Scientist: The target is the hydrogenase maturation factor HypA: MHETGLSQAIVDAVVRRAAGRRVTGLRVRIGGHPVDPDVVTQGIQLAAAGTVAADTAVDLVLEPMTVACHECGRSGPVDDHLAMVACPRCGGVDIAVTGSDDVVLESITVENLEVGAL

The starting minibinder is: NNAAAQEGAGGYREPIGLRIPGSPHHKELLRMIREFREFMKKNKGKMSPEEVRRKIEEFERFIKEYRAQ

Predicted complex (target, then binder):
């Protein structure tokens, strides 16, 4: 997945939810696969230029899924898609994968505008 | 981050919880892995250990090729 497309989608959502208010912070949770957070952050900053979010702080939270193997008892983060296919320690297929694979805009921090300041 | 909302006397943190659409390619990858696990859980009792290992190896090769596209 190109991080540029993700960064643009994040900024589009932020600007839409800001509804004309200046955005000073945003928090995005990225689940389920590794991304380069520096590239995503830079992409957000580029996409936000010229918008109400141009000067936003960017808080990326990487939350990998967790795999638990019911055959050997190993539990740990998923840092490779193959760890969700079978237990990386014992090869067992009786594994449970928990956590989200979603990318979620969790919050924005916006200026406290008085009514009519749009 | 509540601290950021409090530090902005002229601003505040607004919770949203909006899912950003993931790439179709990545969503399909995860779906295929999930379906494979469900298939294996339902069918492993009908397969020898060698058949289970072979199915896993074949699927892992497929996943490696798919994600490289």
């Amino acid at each position: 997945m190109h991080e540029t497309g993700l960064s643009q989608a994040i900024v589009d959502a932020v600007v839409r939810r800001a509804a004309g208010r200046r955005v000073t912070g945003l928090r995005v949770r990225i689940g389920g696969h590794p991304v380069d957070p520096d590239v995503v952050t830079q992409g957000i900053q580029l996409a936000a230029a010229g918008t109400v979010a141009a000067d936003t702080a960017v808080d990326l939270v990487l939350e990998p899924m967790t795999v638990a193997c019911h055959e050997c008892g190993r539990s740990g983060p998923v840092d490779d898609h193959l760890a969700m296919v079978a237990c990386p320690r014992c090869g067992g297929v009786d594994i449970a994968v928990t956590g989200s694979d979603d990318v979620v805009l969790e919050s924005i921090t916006v200026e406290n505008l008085e009514v009519g300041a749009l | 981050n509540n601290a950021a909302a409090q530090e902005g006397a002229g601003g505040y943190r607004e919770p949203i919880g909006l899912r950003i659409p993931g790439s179709p390619h990545h969503k399909e990858l995860l779906r295929m892995i999930r379906e494979f696990r469900e298939f294996m859980k339902k069918n492993k009792g009908k397969m020898s250990p060698e058949e289970v290992r072979r199915k896993i190896e074949e699927f892992e090769r497929f996943i490696k090729e798919y994600r490289a596209q």

Colleague: All the structures and binding effects we discuss are computed predictions, not laboratory measurements.

Scientist: What happens with L30E and R67P? The binder's Leu30, in its first helix, touches target Met84 and Asp101, while Arg67, in its second, forms a salt bridge with target Asp80.

Colleague: That mutant ranks worse, so the starting design remains the incumbent, our best so far. Glu30 puts a negative charge near target Asp101, and Pro67 loses the bridge. Repulsion, the missing bridge and proline's poor fit in helices could all contribute.

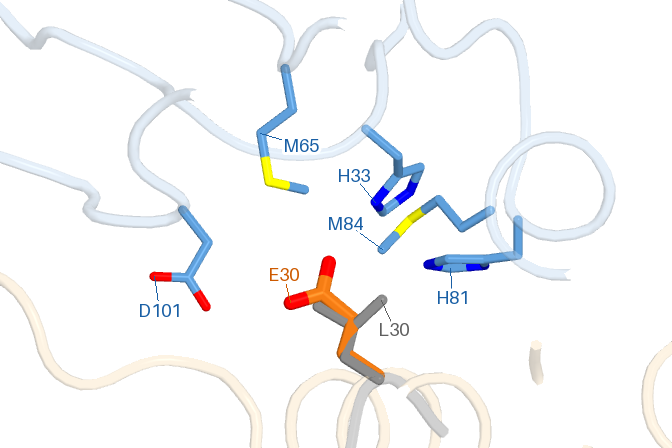
L30E near target Met84 and Asp101, with the old side chain gray, the new one orange and target residues blue. Dashes in these pictures mark polar contacts in a single prediction; only those that persist from model to model count as bonds in the text.

Scientist: And I20W with I63F? Loop residue Ile20 rests against target Ala9, Ile10 and Val103, and helical Ile63 against target Leu82.

Colleague: The pair ranks worse. Trp20 additionally reaches target Leu6, Ala13 and Leu105, and Phe63 adds target His81. But binder Leu29 loses His81, and a backbone hydrogen bond to target Glu106 disappears, so the larger rings may displace their neighbors.

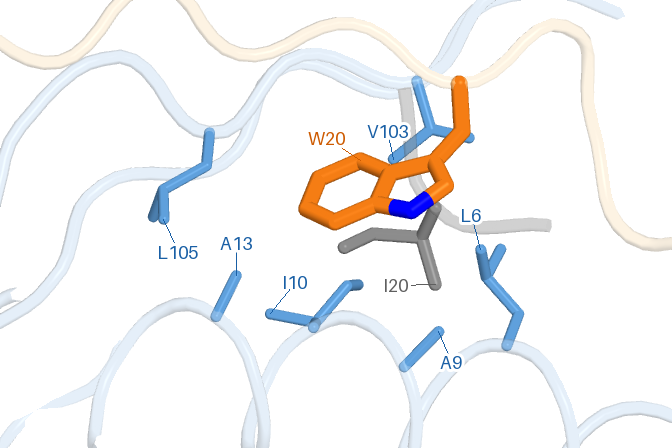
I20W among target Leu6, Ala9, Ile10, Ala13, Val103 and Leu105.

Scientist: What about G17I and H26N? The loop's Gly17 makes backbone hydrogen bonds with target Leu105 and Glu106, and helical His26 bonds to target His33 and His81.

Colleague: They rank about level with the incumbent, which stays. Ile17 trades its bond to Glu106 for packing against it, and Asn26 holds His33 but releases His81. Those lost bonds seem dispensable here.

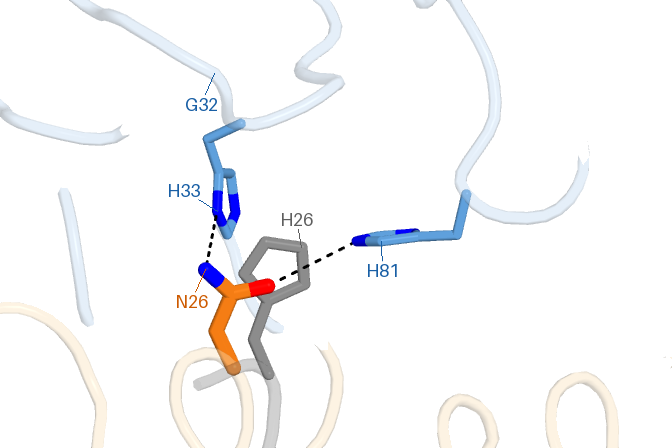
H26N beside target Gly32, His33 and His81.

Scientist: Take I16L with K64Y. Ile16, in the loop, touches target Arg17, Leu105, Ser107 and Ile108. Lys64, in the second helix, touches target Leu82.

Colleague: The ranking hardly moves, and neither is kept. Leu16 preserves the same contacts, as suits a similar hydrophobic side chain, while Tyr64 finds no steady partner.

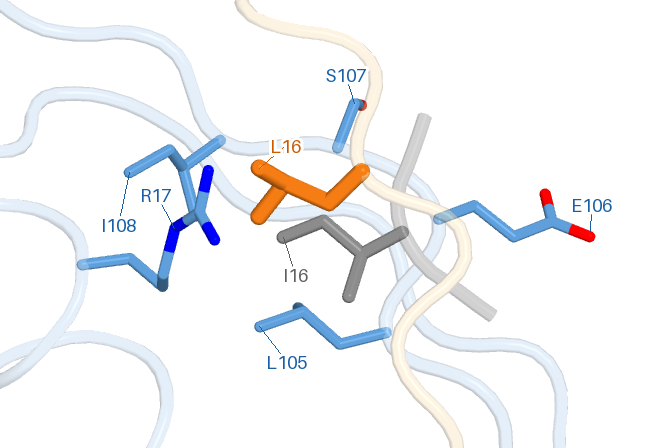
I16L against target Arg17, Leu105, Ser107 and Ile108.

Scientist: Suppose Ile16 and Gly17, both backbone-bonded to the target strand around Glu106, change through I16R and G17L?

Colleague: This ranks worse. Binder Arg16 sits near target Arg17, and although Leu17 touches target Val104 and Glu106, both positions lose their backbone bonds. Charge repulsion and disrupted strand pairing are plausible causes.

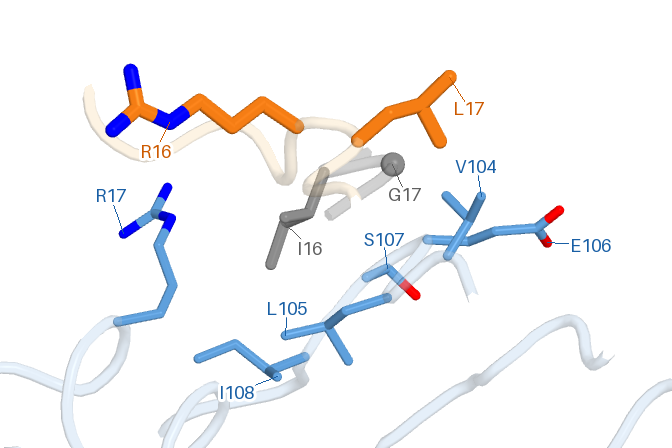
I16R and G17L by target Arg17 and the strand from Val104 to Ile108.

Scientist: How about I20S with H26N? Besides its hydrophobic packing, Ile20 bonds to the backbone of target Val103, and His26 holds target His33 and His81.

Colleague: The mutant ranks worse, and the binder shifts position. Ser20 has no stable contact, and Asn26 only grazes His81. Since H26N is tolerated alongside G17I, I suspect the loss of the hydrophobic anchor at position 20.

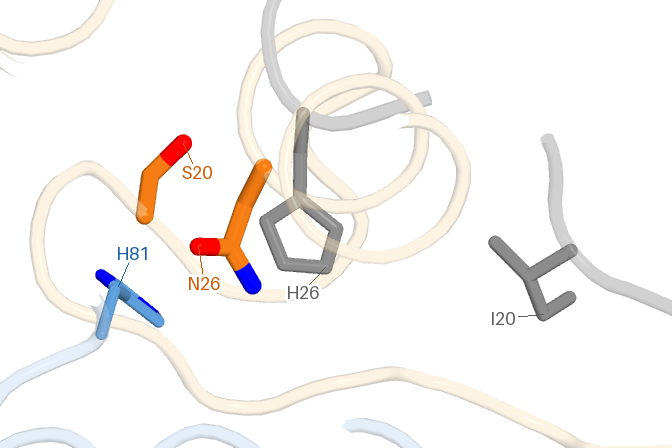
I20S and H26N with target His81, the old binder overlaid on the new pose.

Scientist: What if I16L comes with E60K? Ile16 lies between target Arg17 and the strand, and Glu60, in the second helix, touches target Leu82 and Val85.

Colleague: That ranks better and becomes the incumbent. Both new residues keep the old contacts, and elsewhere binder Lys27 gains a salt bridge with target Asp101. I16L brings no gain alongside K64Y, which hints at Lys60, whose charge may suit this acidic target, but neither change is tested alone.

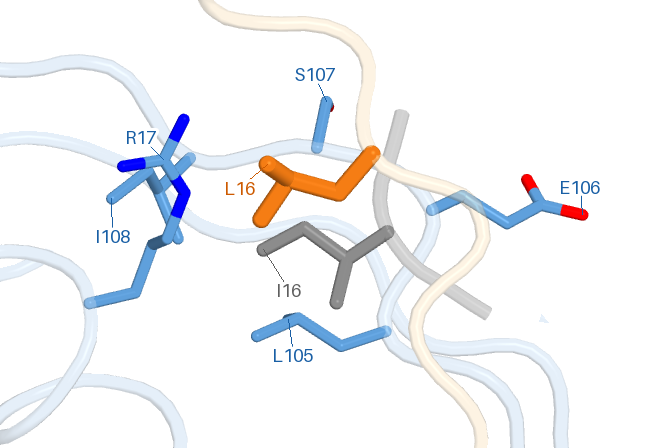
I16L with target Arg17 and Leu105 through Ile108.

Scientist: And G17E with P24A? Gly17 now bonds only to the backbone of target Leu105, and Pro24, in the first helix, has no steady target contact.

Colleague: It's roughly a tie, so the incumbent stands. Glu17 keeps that bond but approaches the like-charged target Glu106, with no evident net cost. Ala24 has no lasting partner either.

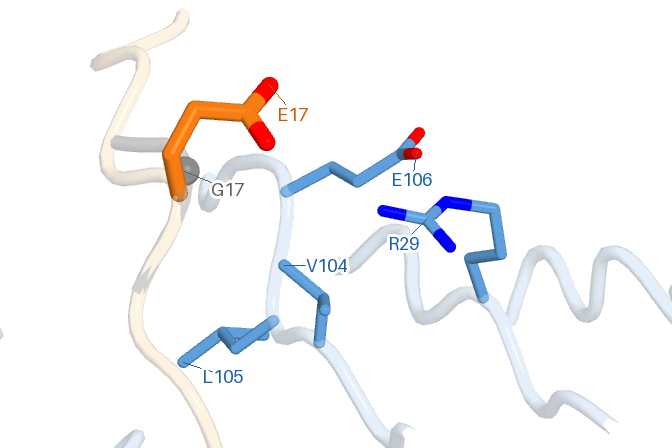
G17E near target Arg29, Val104, Leu105 and Glu106.

Scientist: What do I33W and I56W do? On the two helices, Ile33 meets target Met84 and Val85, and Ile56 meets target Ala86 and Val93.

Colleague: They rank far worse. The binder cannot be placed reliably, so there are no new contacts to interpret. Two tryptophans may be too bulky for this closely packed face.

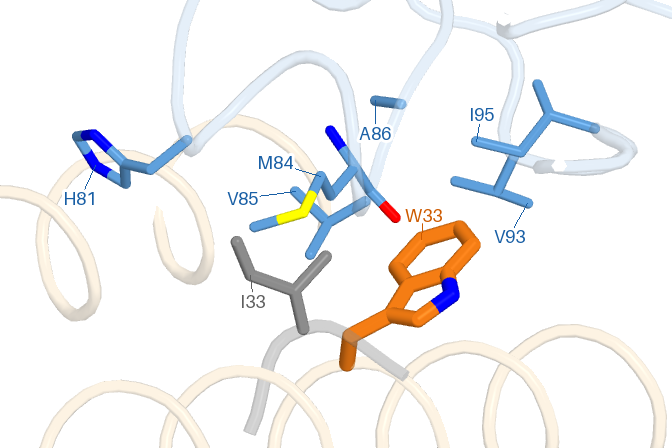
I33W with target His81, Met84, Val85, Ala86, Val93 and Ile95.

Scientist: Consider G17E with I56V, where Gly17 bonds to target Leu105 and Ile56 touches target Ala86 and Val93.

Colleague: This mutant ranks better, and both changes carry forward. Glu17 just brushes target Arg29, Val104 and Leu105. Val56 keeps Ala86, while binder Lys44 and Val52 pick up Val93. Given the earlier tie involving G17E, the smaller valine may be letting the helices settle, though that is an inference.

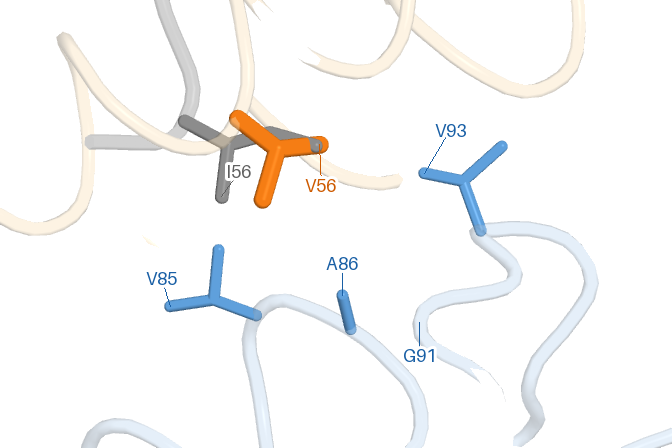
I56V near target Val85, Ala86, Gly91 and Val93.

Scientist: Then E17Q and A68F? Glu17 has only those glancing contacts, and Ala68, near the binder's end, has no steady ones.

Colleague: They rank about the same and are dropped. Gln17 still only skims the target and Phe68 finds no regular partner, which probably explains the lack of effect.

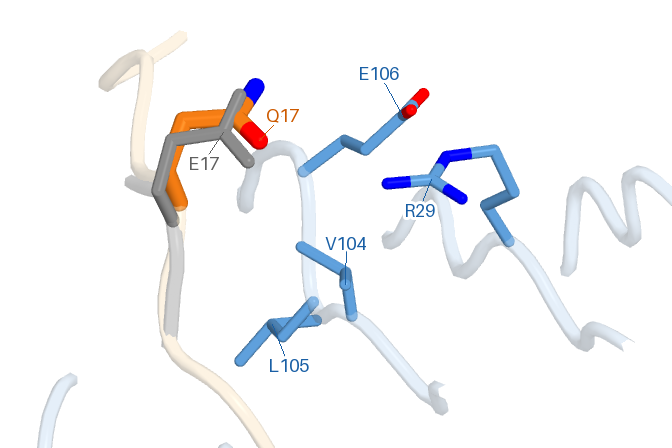
E17Q beside target Arg29, Val104, Leu105 and Glu106.

Scientist: How do Y12V and R37F fare? Tyr12, in the binder's strand, pairs with the backbone of target Val110. Helical Arg37 hydrogen-bonds to the backbone of target Met84 and lies against target Ile95 and Val97.

Colleague: Far worse than the incumbent. Val12 keeps its pairing, but Phe37 retains only Ile95, and binder Lys44 loses its salt bridge with target Glu71. A phenyl ring cannot donate arginine's hydrogen bond, making R37F the likelier cause.

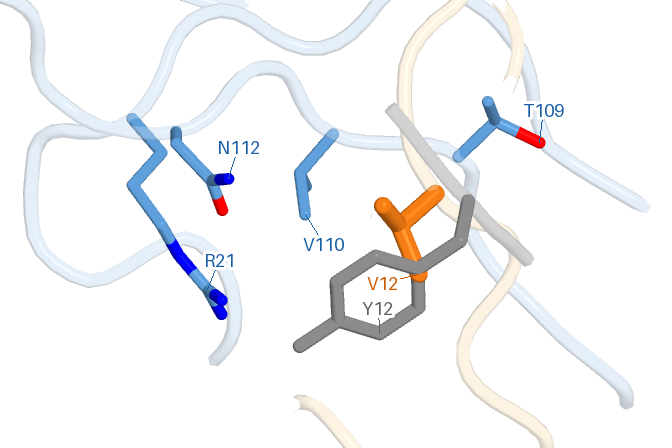
Y12V near target Arg21, Thr109, Val110 and Asn112.

Scientist: And Y12R with R13K? Next to Tyr12's bond with target Val110, Arg13 touches and hydrogen-bonds to target Ser107.

Colleague: The ranking is essentially unchanged, so neither stays. Arg12 keeps the backbone bond, and Lys13 touches Ser107 without bonding. This stretch seems to depend mostly on its backbone.

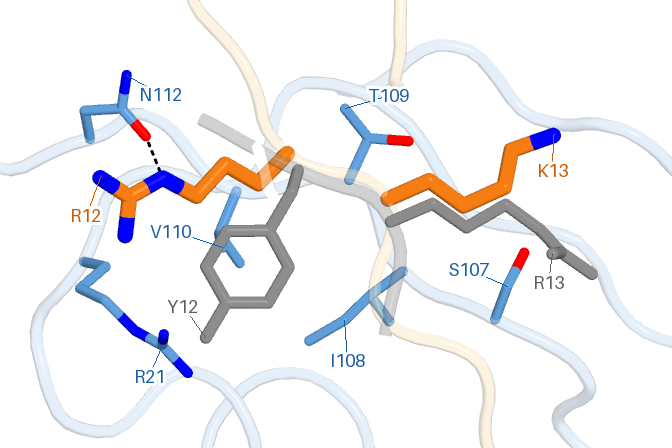
Y12R and R13K along target Ser107 through Val110.

Scientist: What about L30M and I33L in the first helix? Leu30 contacts target Met84 and Asp101, and Ile33 contacts target Met84 and Val85.

Colleague: Together they rank better, giving a new incumbent. Both keep Met84, with Met30 reaching target Met65 and Leu33 reaching target His81. Binder His26 switches its hydrogen bond from His81 to Asp101. Reshaping these hydrophobic side chains without much added bulk may improve the fit, though their effects can't be separated.

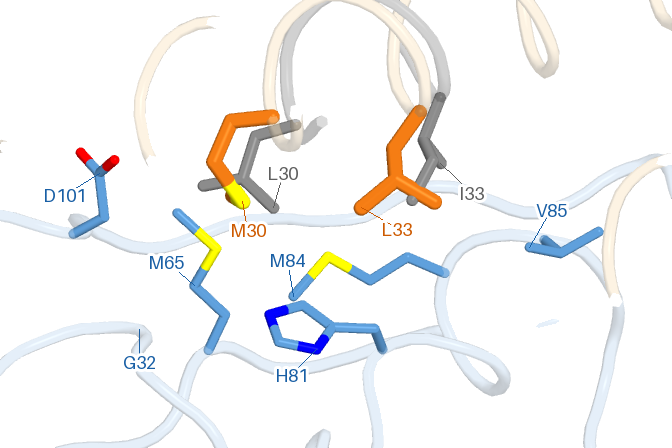
L30M and I33L among target Met65, His81, Met84, Val85 and Asp101.

Scientist: In the loop, what of E17Y and L18I? Glu17 now sits near the negative target Glu106, and Leu18 has both packing and a backbone bond with target Leu105.

Colleague: The mutant ranks about even, and the incumbent holds. Tyr17 lies against target Val104 and Glu106 and bonds to Leu105's backbone, while Ile18 keeps its bond but loses its packing. The gains and losses may cancel.

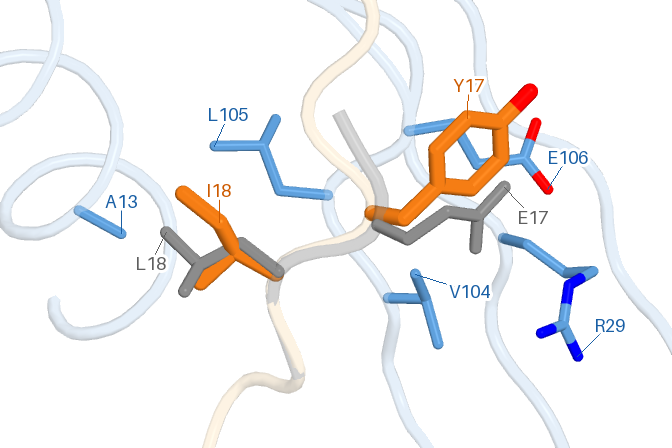
L18I and E17Y near target Ala13, Arg29, Val104, Leu105 and Glu106.

Scientist: And E14H with R19K? The strand's Glu14 forms salt bridges with target Arg17 and Arg21, and the loop's Arg19 forms one with target Asp102.

Colleague: There's no real difference in rank, so neither is adopted. Lys19 preserves its bridge. His14 loses both bridges but keeps a backbone bond to target Ile108. The contacts don't clearly explain why that loss is tolerated.

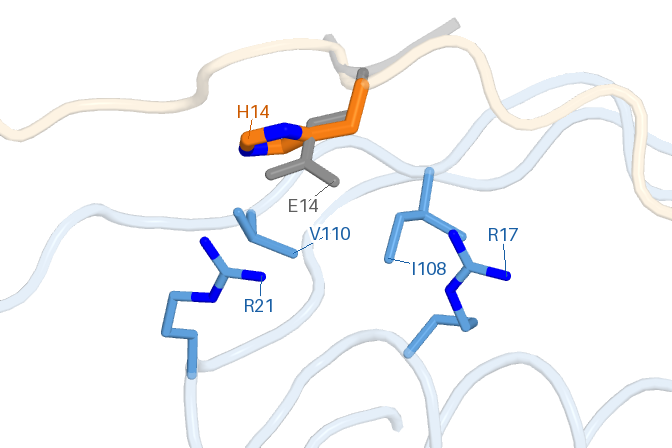
E14H beside target Arg17, Arg21, Ile108 and Val110.

Scientist: What comes of Y12L and R13L? Tyr12 now also leans on target Val110 and Asn112, and Arg13 still bonds to target Ser107.

Colleague: They rank alongside the incumbent, which stays. Leu12 keeps only the backbone bond, and Leu13 only the packing against Ser107, again suggesting that these side chains matter little.

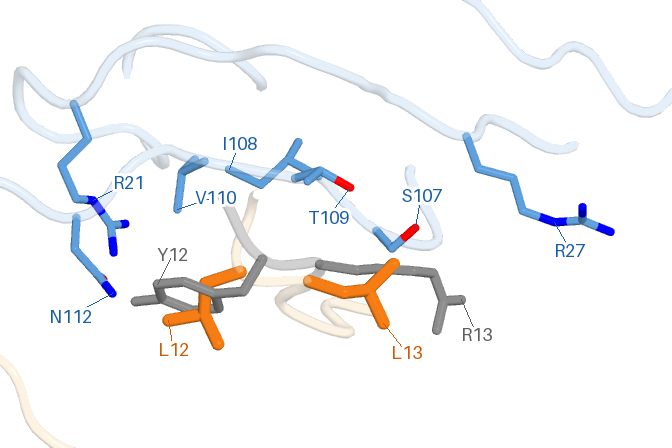
Y12L and R13L near target Ser107, Val110 and Asn112.

Scientist: Which design comes out best overall?

Colleague: The one carrying I16L, G17E, L30M, I33L, I56V and E60K. It ranks far better than the start, with a confidently predicted interface: NNAAAQEGAGGYREPLELRIPGSPHHKELMRMLREFREFMKKNKGKMSPEEVRRKVEEFKRFIKEYRAQ

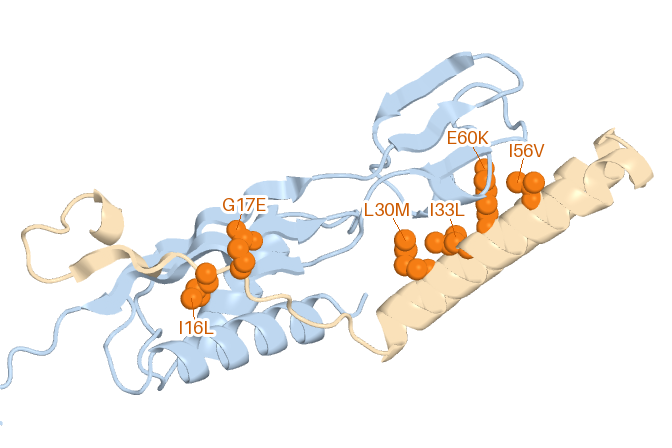
The final complex, with the target pale blue, the binder pale orange and changed side chains as orange spheres.

Scientist: So what does this target want from a binder?

Colleague: The predictions favor a strand and loop that pair, backbone to backbone, along target Val103 to Asn112. Hydrophobic side chains at binder positions 16, 18 and 20 support that pairing, while positions 12, 13 and 17 accept varied chemistry.

They also favor helices that cover target His81, Leu82, Met84, Val85 and Ala86 with moderately sized hydrophobic residues, including binder Met30, Leu33, Val56 and Ile63. The preferred design adds Lys60 and keeps Arg37's hydrogen bond to the backbone of target Met84.

Because the changes come in pairs, individual warnings are tentative. Still, the predictions argue against a negative charge at binder position 30, a positive one at 16, serine or tryptophan at 20, phenylalanine at 37, proline at 67, and tryptophans together at 33 and 56.